Target, an HTH luxR-type domain-containing protein from Bacteroidota: MMSCDLLSDAELITALKEGEEQAFGEIYERYWKELYRKANHILQDPDAAVDVLQDVFLSLWQRRAQVDIQVLKPYLHQALRFSVLKAIRKLKTDRQFYERLMEVTTEIISENPLLFKEQQQLIQNLIDNLPEDCKQAFLLSREQEMTYKQIANLLNISEKTVEKRISKSLKMIRASLNIETCITILLWYEIHR

Starting design, a 63-residue minibinder: MSERERLRRLRRRFRRAVERALERLEEKRRANPDGRVSAEEIVEAFAVPAALFGLLLEREARQ

Co-folded model of the target and the binder:
């Protein structure tokens, strides 16, 4: 029987859907170390990481006929993320769980070597890209800690208008964010804890 | 109030905003049927931390 180690990932997916155990074994051999390292980095528990790994591959085998896998590596990393979150819930490590959530996403997305610099530039421009009236209200509220009533009196506008300008500012900031931006923020938070 | 004190207050507000975002994500995780959070939920939770971080980067660049 010919070894599956010469097959592409796409060929392995096809063979897996047909129930070929050797294709499943080759997928496991290609990816198990990478997935294990990521799970253990997050969980800091080798036994839990092995359990997560087993869950990922068992689910792949059981659902092989039903799942539509376009690219194998992203599929396995997504499955890892879900299984890691399930394992963290079982461990009940509340605060560290959410700090580690971003690491799973970071390891998948941070294959771009310029990611951190580009995200810092985007974050620095978030405030500067606001319309001037929205920017003014936002800075008075968030940097100078003024209440909406104080801002309304200072700018000679209604409190409802203040609320509208700040809400629009946050909406525009959300529109400029992506998961990489959030990861950059969390990394900075962790470094400066 | 000195500029150093204002920067320290801004850093503290940023840290609290990140912590609140993480608490919101835990609440959403528990409420979701699959016990997970989506990328959109993470982005929504981080709007205020992102804004405060932008202010921090601007002021620290002036130092």
């Amino acid at each position: 029987m010919m070894s599956c180690d010469l097959l592409s990932d796409a060929e392995l997916i096809t063979a897996l859907k047909e129930g070929e155990e050797q294709a499943f074994g080759e997928i496991y051999e290609r990816y198990w170390k990478e997935l294990y390292r990521k799970a253990n980095h997050i969980l800091q528990d080798p036994d839990a990481a092995v359990d997560v790994l087993q869950d990922v591959f068992l689910s792949l085998w059981q659902r092989r006929a039903q799942v539509d896998i376009q690219v194998l590596k992203p599929y396995l990393h997504q499955a890892l993320r879900f299984s890691v979150l399930k394992a963290i819930r079982k461990l009940k490590t509340d605060r560290q769980f959410y700090e580690r959530l971003m690491e799973v996403t970071t390891e998948i997305i941070s294959e771009n070597p310029l990611l951190f610099k580009e995200q810092q530039q985007l974050i620095q421009n978030l405030i500067d890209n606001l319309p001037e009236d929205c920017k003014q209200a936002f800075l008075l509220s968030r940097e100078q800690e003024m209440t909406y009533k104080q801002i309304a009196n200072l700018l000679n506008i209604s409190e409802k208008t203040v609320e509208k300008r700040i809400s629009k500012s946050l909406k525009m900031i959300r529109a400029s964010l992506n998961i990489e931006t959030c990861i950059t923020i969390l990394l900075w938070y962790e470094i400066h804890r | 109030m000195s500029e150093r004190e204002r920067l320290r207050r801004l850093r503290r507000r940023f840290r609290r905003a990140v912590e609140r975002a993480l608490e919101r994500l835990e609440e959403k995780r528990r409420a979701n049927p699959d016990g997970r959070v989506s990328a959109e939920e993470i982005v929504e939770a981080f709007a205020v931390p992102a804004a405060l971080f932008g202010l921090l980067l601007e002021r620290e660049a002036r130092q």

The site was mostly helical, with a nonpolar surface, including target I123, L177, I179, I185, W188 and Y189, and charged residues such as R142, E143, E145 and R174. The binder met it with two helices. Structures and binding effects alike were predictions from computer-built interfaces, never measurements. Each round was compared with the reference, the best design up to that point.

## Round 1: V43I/G54L/L57R

Binder V43 lay against target L177 and N178, G54 grazed I123, and L57 met I123 and Q124. The triple swap underperformed in silico and was dropped. The binder repositioned: I43 kept the same partners, L54 reached target I127, and R57 turned to W188. Losing the nonpolar leucine at 57 may have contributed, though no swap was isolated.

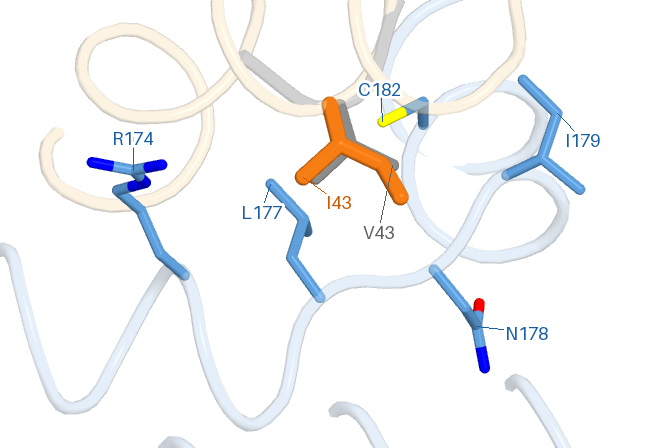
V43I near target L177 and N178, with the old binder overlaid on the new pose (old side chain gray, new orange, target blue). Dashes in these pictures mark polar contacts in a single prediction; only those that persist from model to model count as bonds in the text.

## Round 2: V18Y/F53P

Binder V18 touched target Y189, while F53 rested on I123, I185 and W188. Replacing both was predicted to be severely damaging, and the reference stood. No reliable binding arrangement emerged. Proline probably disturbed the second helix while removing an aromatic contact, and tyrosine may have crowded position 18.

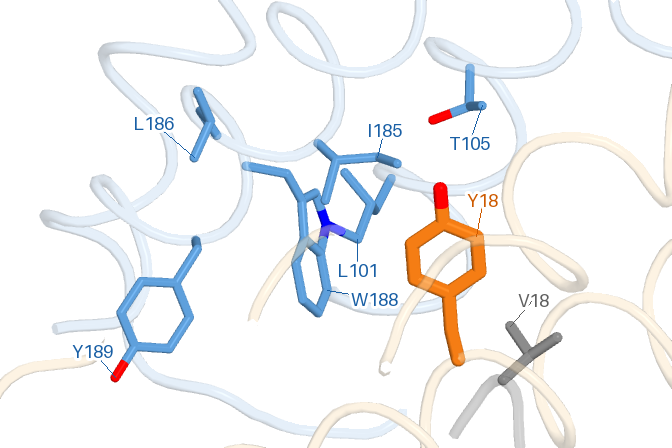
V18Y with target I185, W188 and Y189.

## Round 3: P49I

Binder P49 made only glancing contact with target I185. By the model, P49I was less likely to bind, so proline stayed. Isoleucine came no closer to real contact, while the binder moved and its L55 met target E143. The proline may have shaped the helix to suit the site.

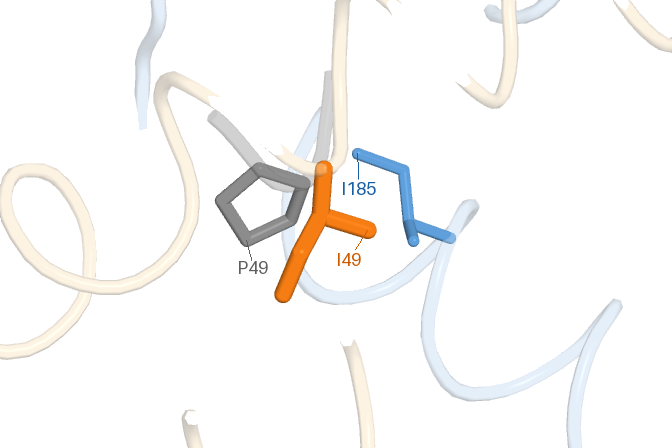
P49I beside target I185.

## Round 4: A39E

Binder A39, early in the second helix, had no consistent partner. A39E was predicted to be advantageous and entered the reference. Glutamate leaned on target I179 without forming a salt bridge, suggesting that its reach mattered more than its charge.

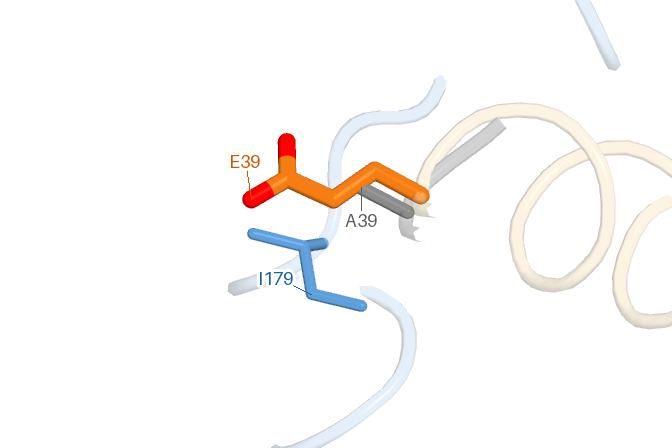
A39E beside target I179, with the old binder overlaid on the new pose.

## Round 5: G54R

Binder G54 only skimmed target I123 and Q124. G54R performed about as well as the reference in silico and was not retained. Arginine lay along target I123, Q124 and I127, hydrogen-bonded to the Q124 backbone and formed a salt bridge with D128. Binder L57 lost Q124, however, and this, with the cost of immobilizing a flexible side chain, may have offset the gains.

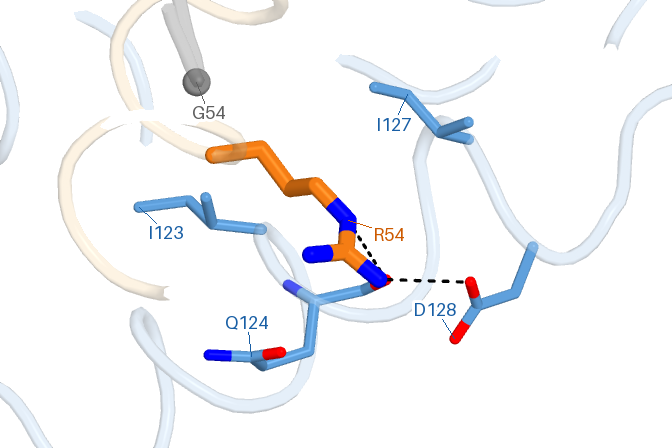
G54R with target I123, Q124, I127 and D128.

## Round 6: R13E/A47E/R59I

Binder R13 paired with target E145 and hydrogen-bonded to the R142 backbone; A47 touched R174, and R59 paired with E143. The combination was predicted to be damaging and was discarded. In an altered pose, E47 formed a salt bridge with target R174, but E13 faced the like-charged E145 and I59 had no steady partner. Losing both arginines near acidic residues plausibly outweighed the new pairing, even though binder R6 picked up target E143.

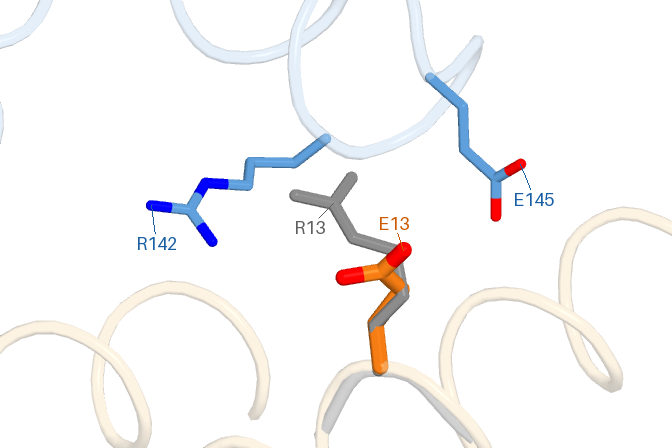
R13E near target R142 and E145, with the old binder overlaid on the new pose.

## Round 7: L22I

L22, in the binder's first helix, contacted target L186. L22I was predicted to be tolerated, leaving the reference unchanged. Isoleucine met target Y98 instead, apparently exchanging one nonpolar contact for a comparable one.

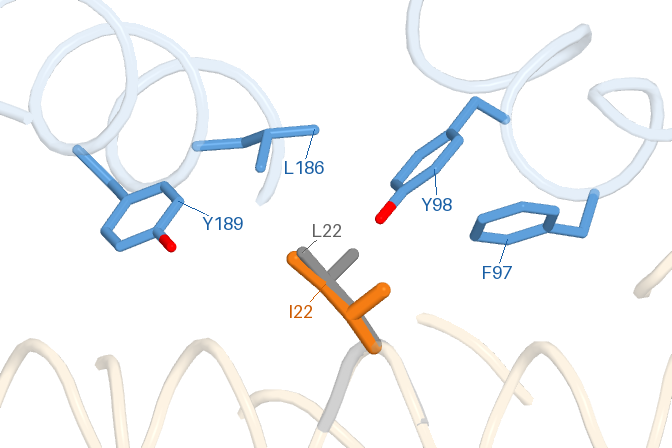
L22I near target Y98 and L186, with the old binder overlaid on the new pose.

## Round 8: R15F/V48E

Binder R15 rested against target Y189, and V48 against L170. The variant outperformed the reference in silico and replaced it. F15 spread across target W188, Y189, H192 and R193, while E48 formed a salt bridge with R142. Both an aromatic ring among aromatics and an acid beside a base made chemical sense, but their contributions could not be separated.

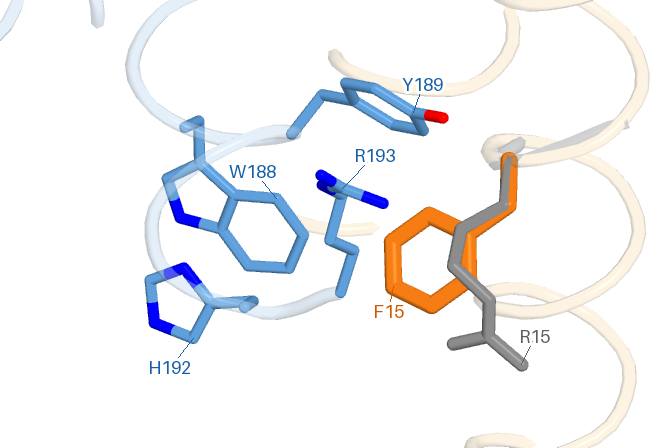
R15F with target W188, Y189, H192 and R193, the old binder overlaid on the new pose.

## Round 9: F15G/A50W

Binder F15 occupied that aromatic patch, and A50 sat against target L177. With F15G/A50W the design was less likely to bind, by the model, and neither swap was kept. W50 reached widely, touching target I123, I173 and I185 among others and hydrogen-bonding to S176 and the I173 backbone. Yet G15 scarcely reached target Y189, and binder F53 lost I123. The missing ring, glycine's flexibility or crowding by tryptophan could each have been responsible.

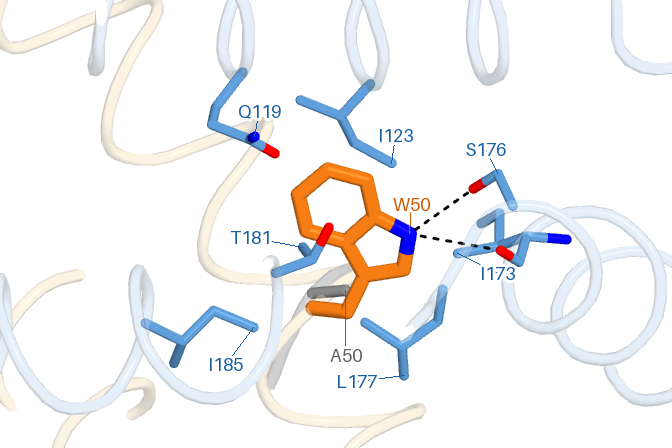
A50W among target I123, I173, S176, L177 and I185.

## Round 10: R36K

R36, in the binder's loop, had no lasting target contact. R36K made no appreciable difference in silico, and arginine remained. Lysine also lacked a partner, consistent with a conservative swap at the periphery.

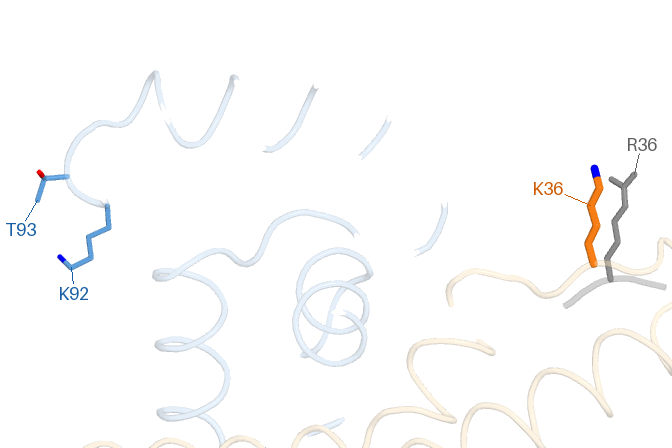
R36K near target K92 and T93.

## Round 11: A50E/R59N

Binder A50 touched target L177, and R59 formed a salt bridge with E143. By the model, the double swap was far less likely to bind, and it was set aside. The binder could not be placed with confidence. A charge forced into largely nonpolar surroundings at 50 was a plausible cause, perhaps compounded by removing the positive charge at 59.

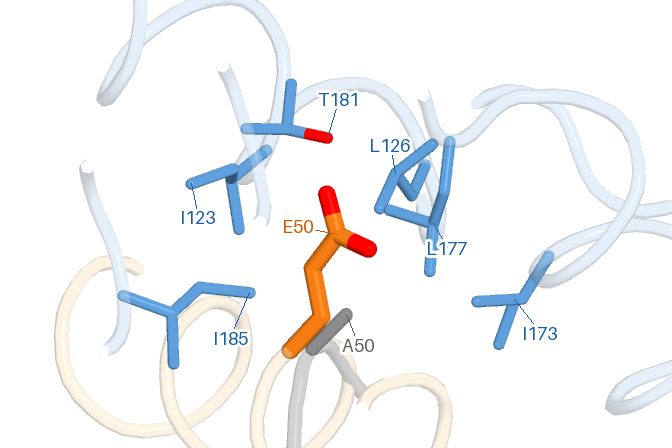
A50E overlaid on the earlier design's pose, near target I123, I173, L177 and I185.

## Round 12: G35L

Binder G35, another loop residue, did not engage the target consistently. G35L was about as likely to bind as the reference, by the model, and was not adopted. Leucine found no stable contact either, so its nonpolar surface probably went unused.

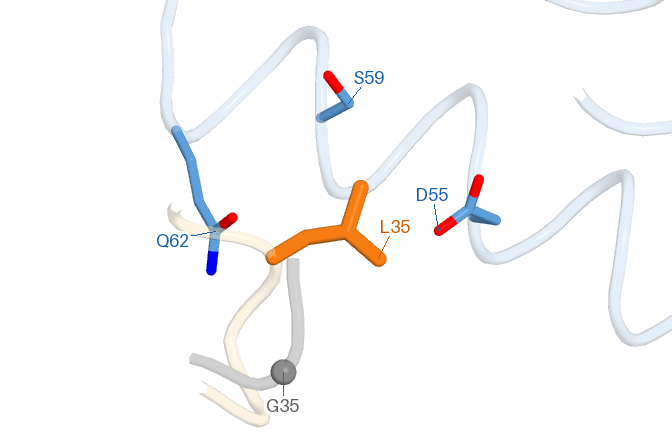
G35L with target D55, S59 and Q62, the old binder overlaid on the new pose.

## Round 13: E39Y/A47M

Binder E39 lay on target I179, and A47 on R174. The pair was predicted to be tolerated but did not displace the reference. Y39 added target N178, M47 added L170, and binder E44 formed a salt bridge with R174. The extra contacts did not explain the level result; the swaps may have been neutral or have cancelled out.

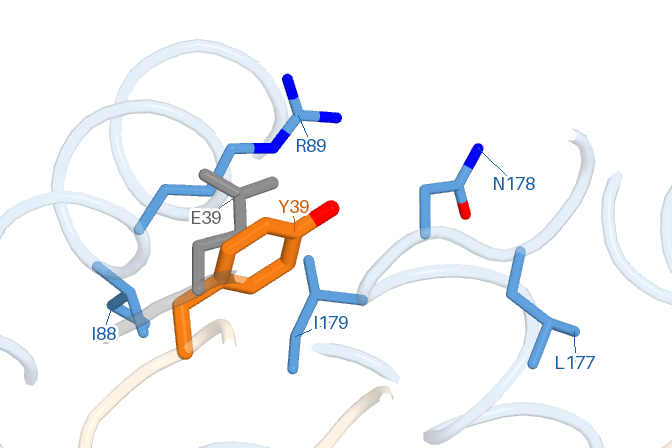
E39Y near target N178 and I179.

## Round 14: A47V

Binder A47 still touched only target R174. A47V outperformed the reference in silico and was carried forward. Valine contacted both L170 and R174 of the target, while binder E44 paired with R174 and L55 reached I127. A compact nonpolar group probably fitted this space well, although similar contacts had accompanied methionine without a net gain.

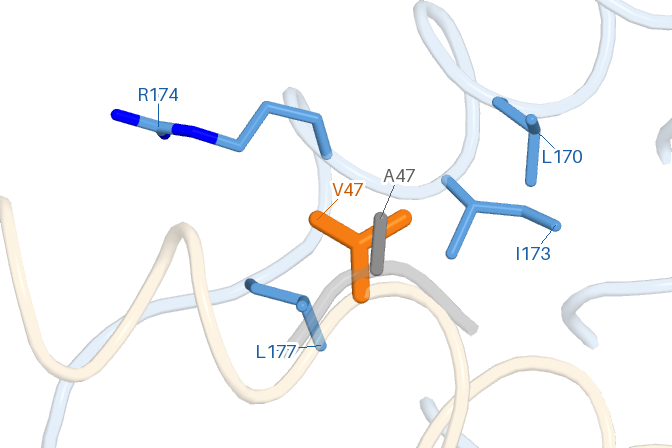
A47V with target L170, I173, R174 and L177.

## Round 15: V37P/G54R/E60L

V37 in the binder's loop had no regular partner, G54 brushed target I123, Q124 and I127, and E60 grazed W188. Together the swaps were predicted to be advantageous, and all were kept. The binder settled differently, with P37 just reaching target Y98, L60 lying against W188, and R54 repeating its round 5 contacts, including the D128 salt bridge. Because G54R alone had been neutral in an earlier reference, the gain may have required leucine's nonpolar contact, a stiffer loop or the combination.

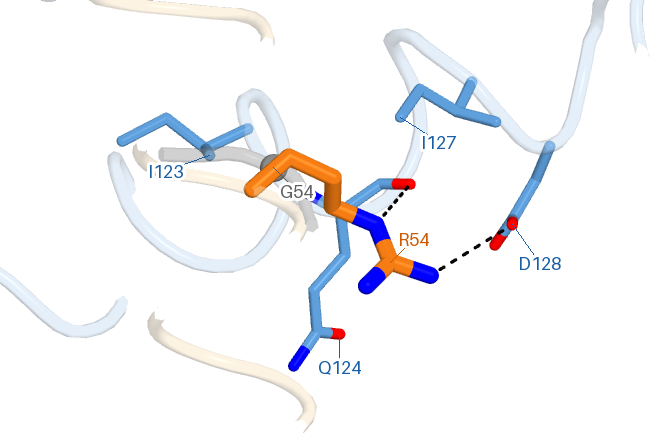
G54R beside target I123, Q124, I127 and D128.

## The resulting design

The best design overall: MSERERLRRLRRRFFRAVERALERLEEKRRANPDGRPSEEEIVEAFVEPAALFRLLLERLARQ

It carried R15F/V37P/A39E/A47V/V48E/G54R/E60L and far outperformed the starting design in silico, with a confidently predicted interface.

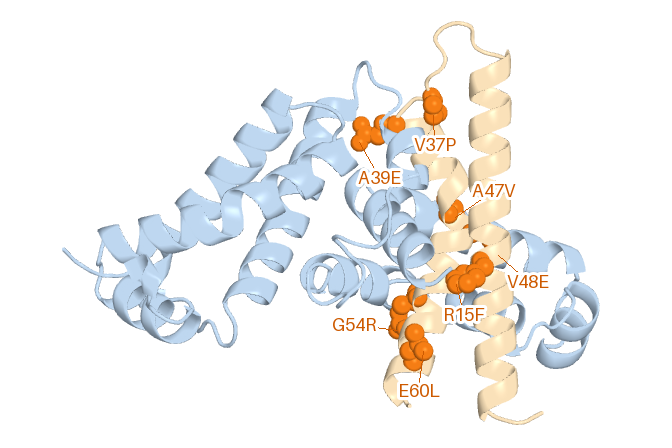
The final complex, with the target pale blue, the binder pale orange and side chains differing from the start as orange spheres.

The predictions favored a nonpolar core: binder F14, F15, V18, F53, L56 and L60 around target W188 and Y189, with I42, V43 and F46 along the stretch from L177 to L186. Many of these were never varied alone, so their roles were inferred from contacts. Single swaps supported a side chain long enough to reach target I179 at position 39, compact valine at 47, and keeping proline at 49.

Around that core, the favored design matched charges: binder R9 and R13 with target E145, E44 with R174, E48 with R142, R54 with D128, and R59 with E143. Changes to avoid, each seen only in combination, included bulk or charge at binder position 50, proline at 53, tyrosine at 18, glycine at 15, arginine at 57, and loss of the arginines at 13 and 59. Added contacts alone did not ensure stronger predicted binding; the model tended to favor those that left the existing core and charge pairs intact.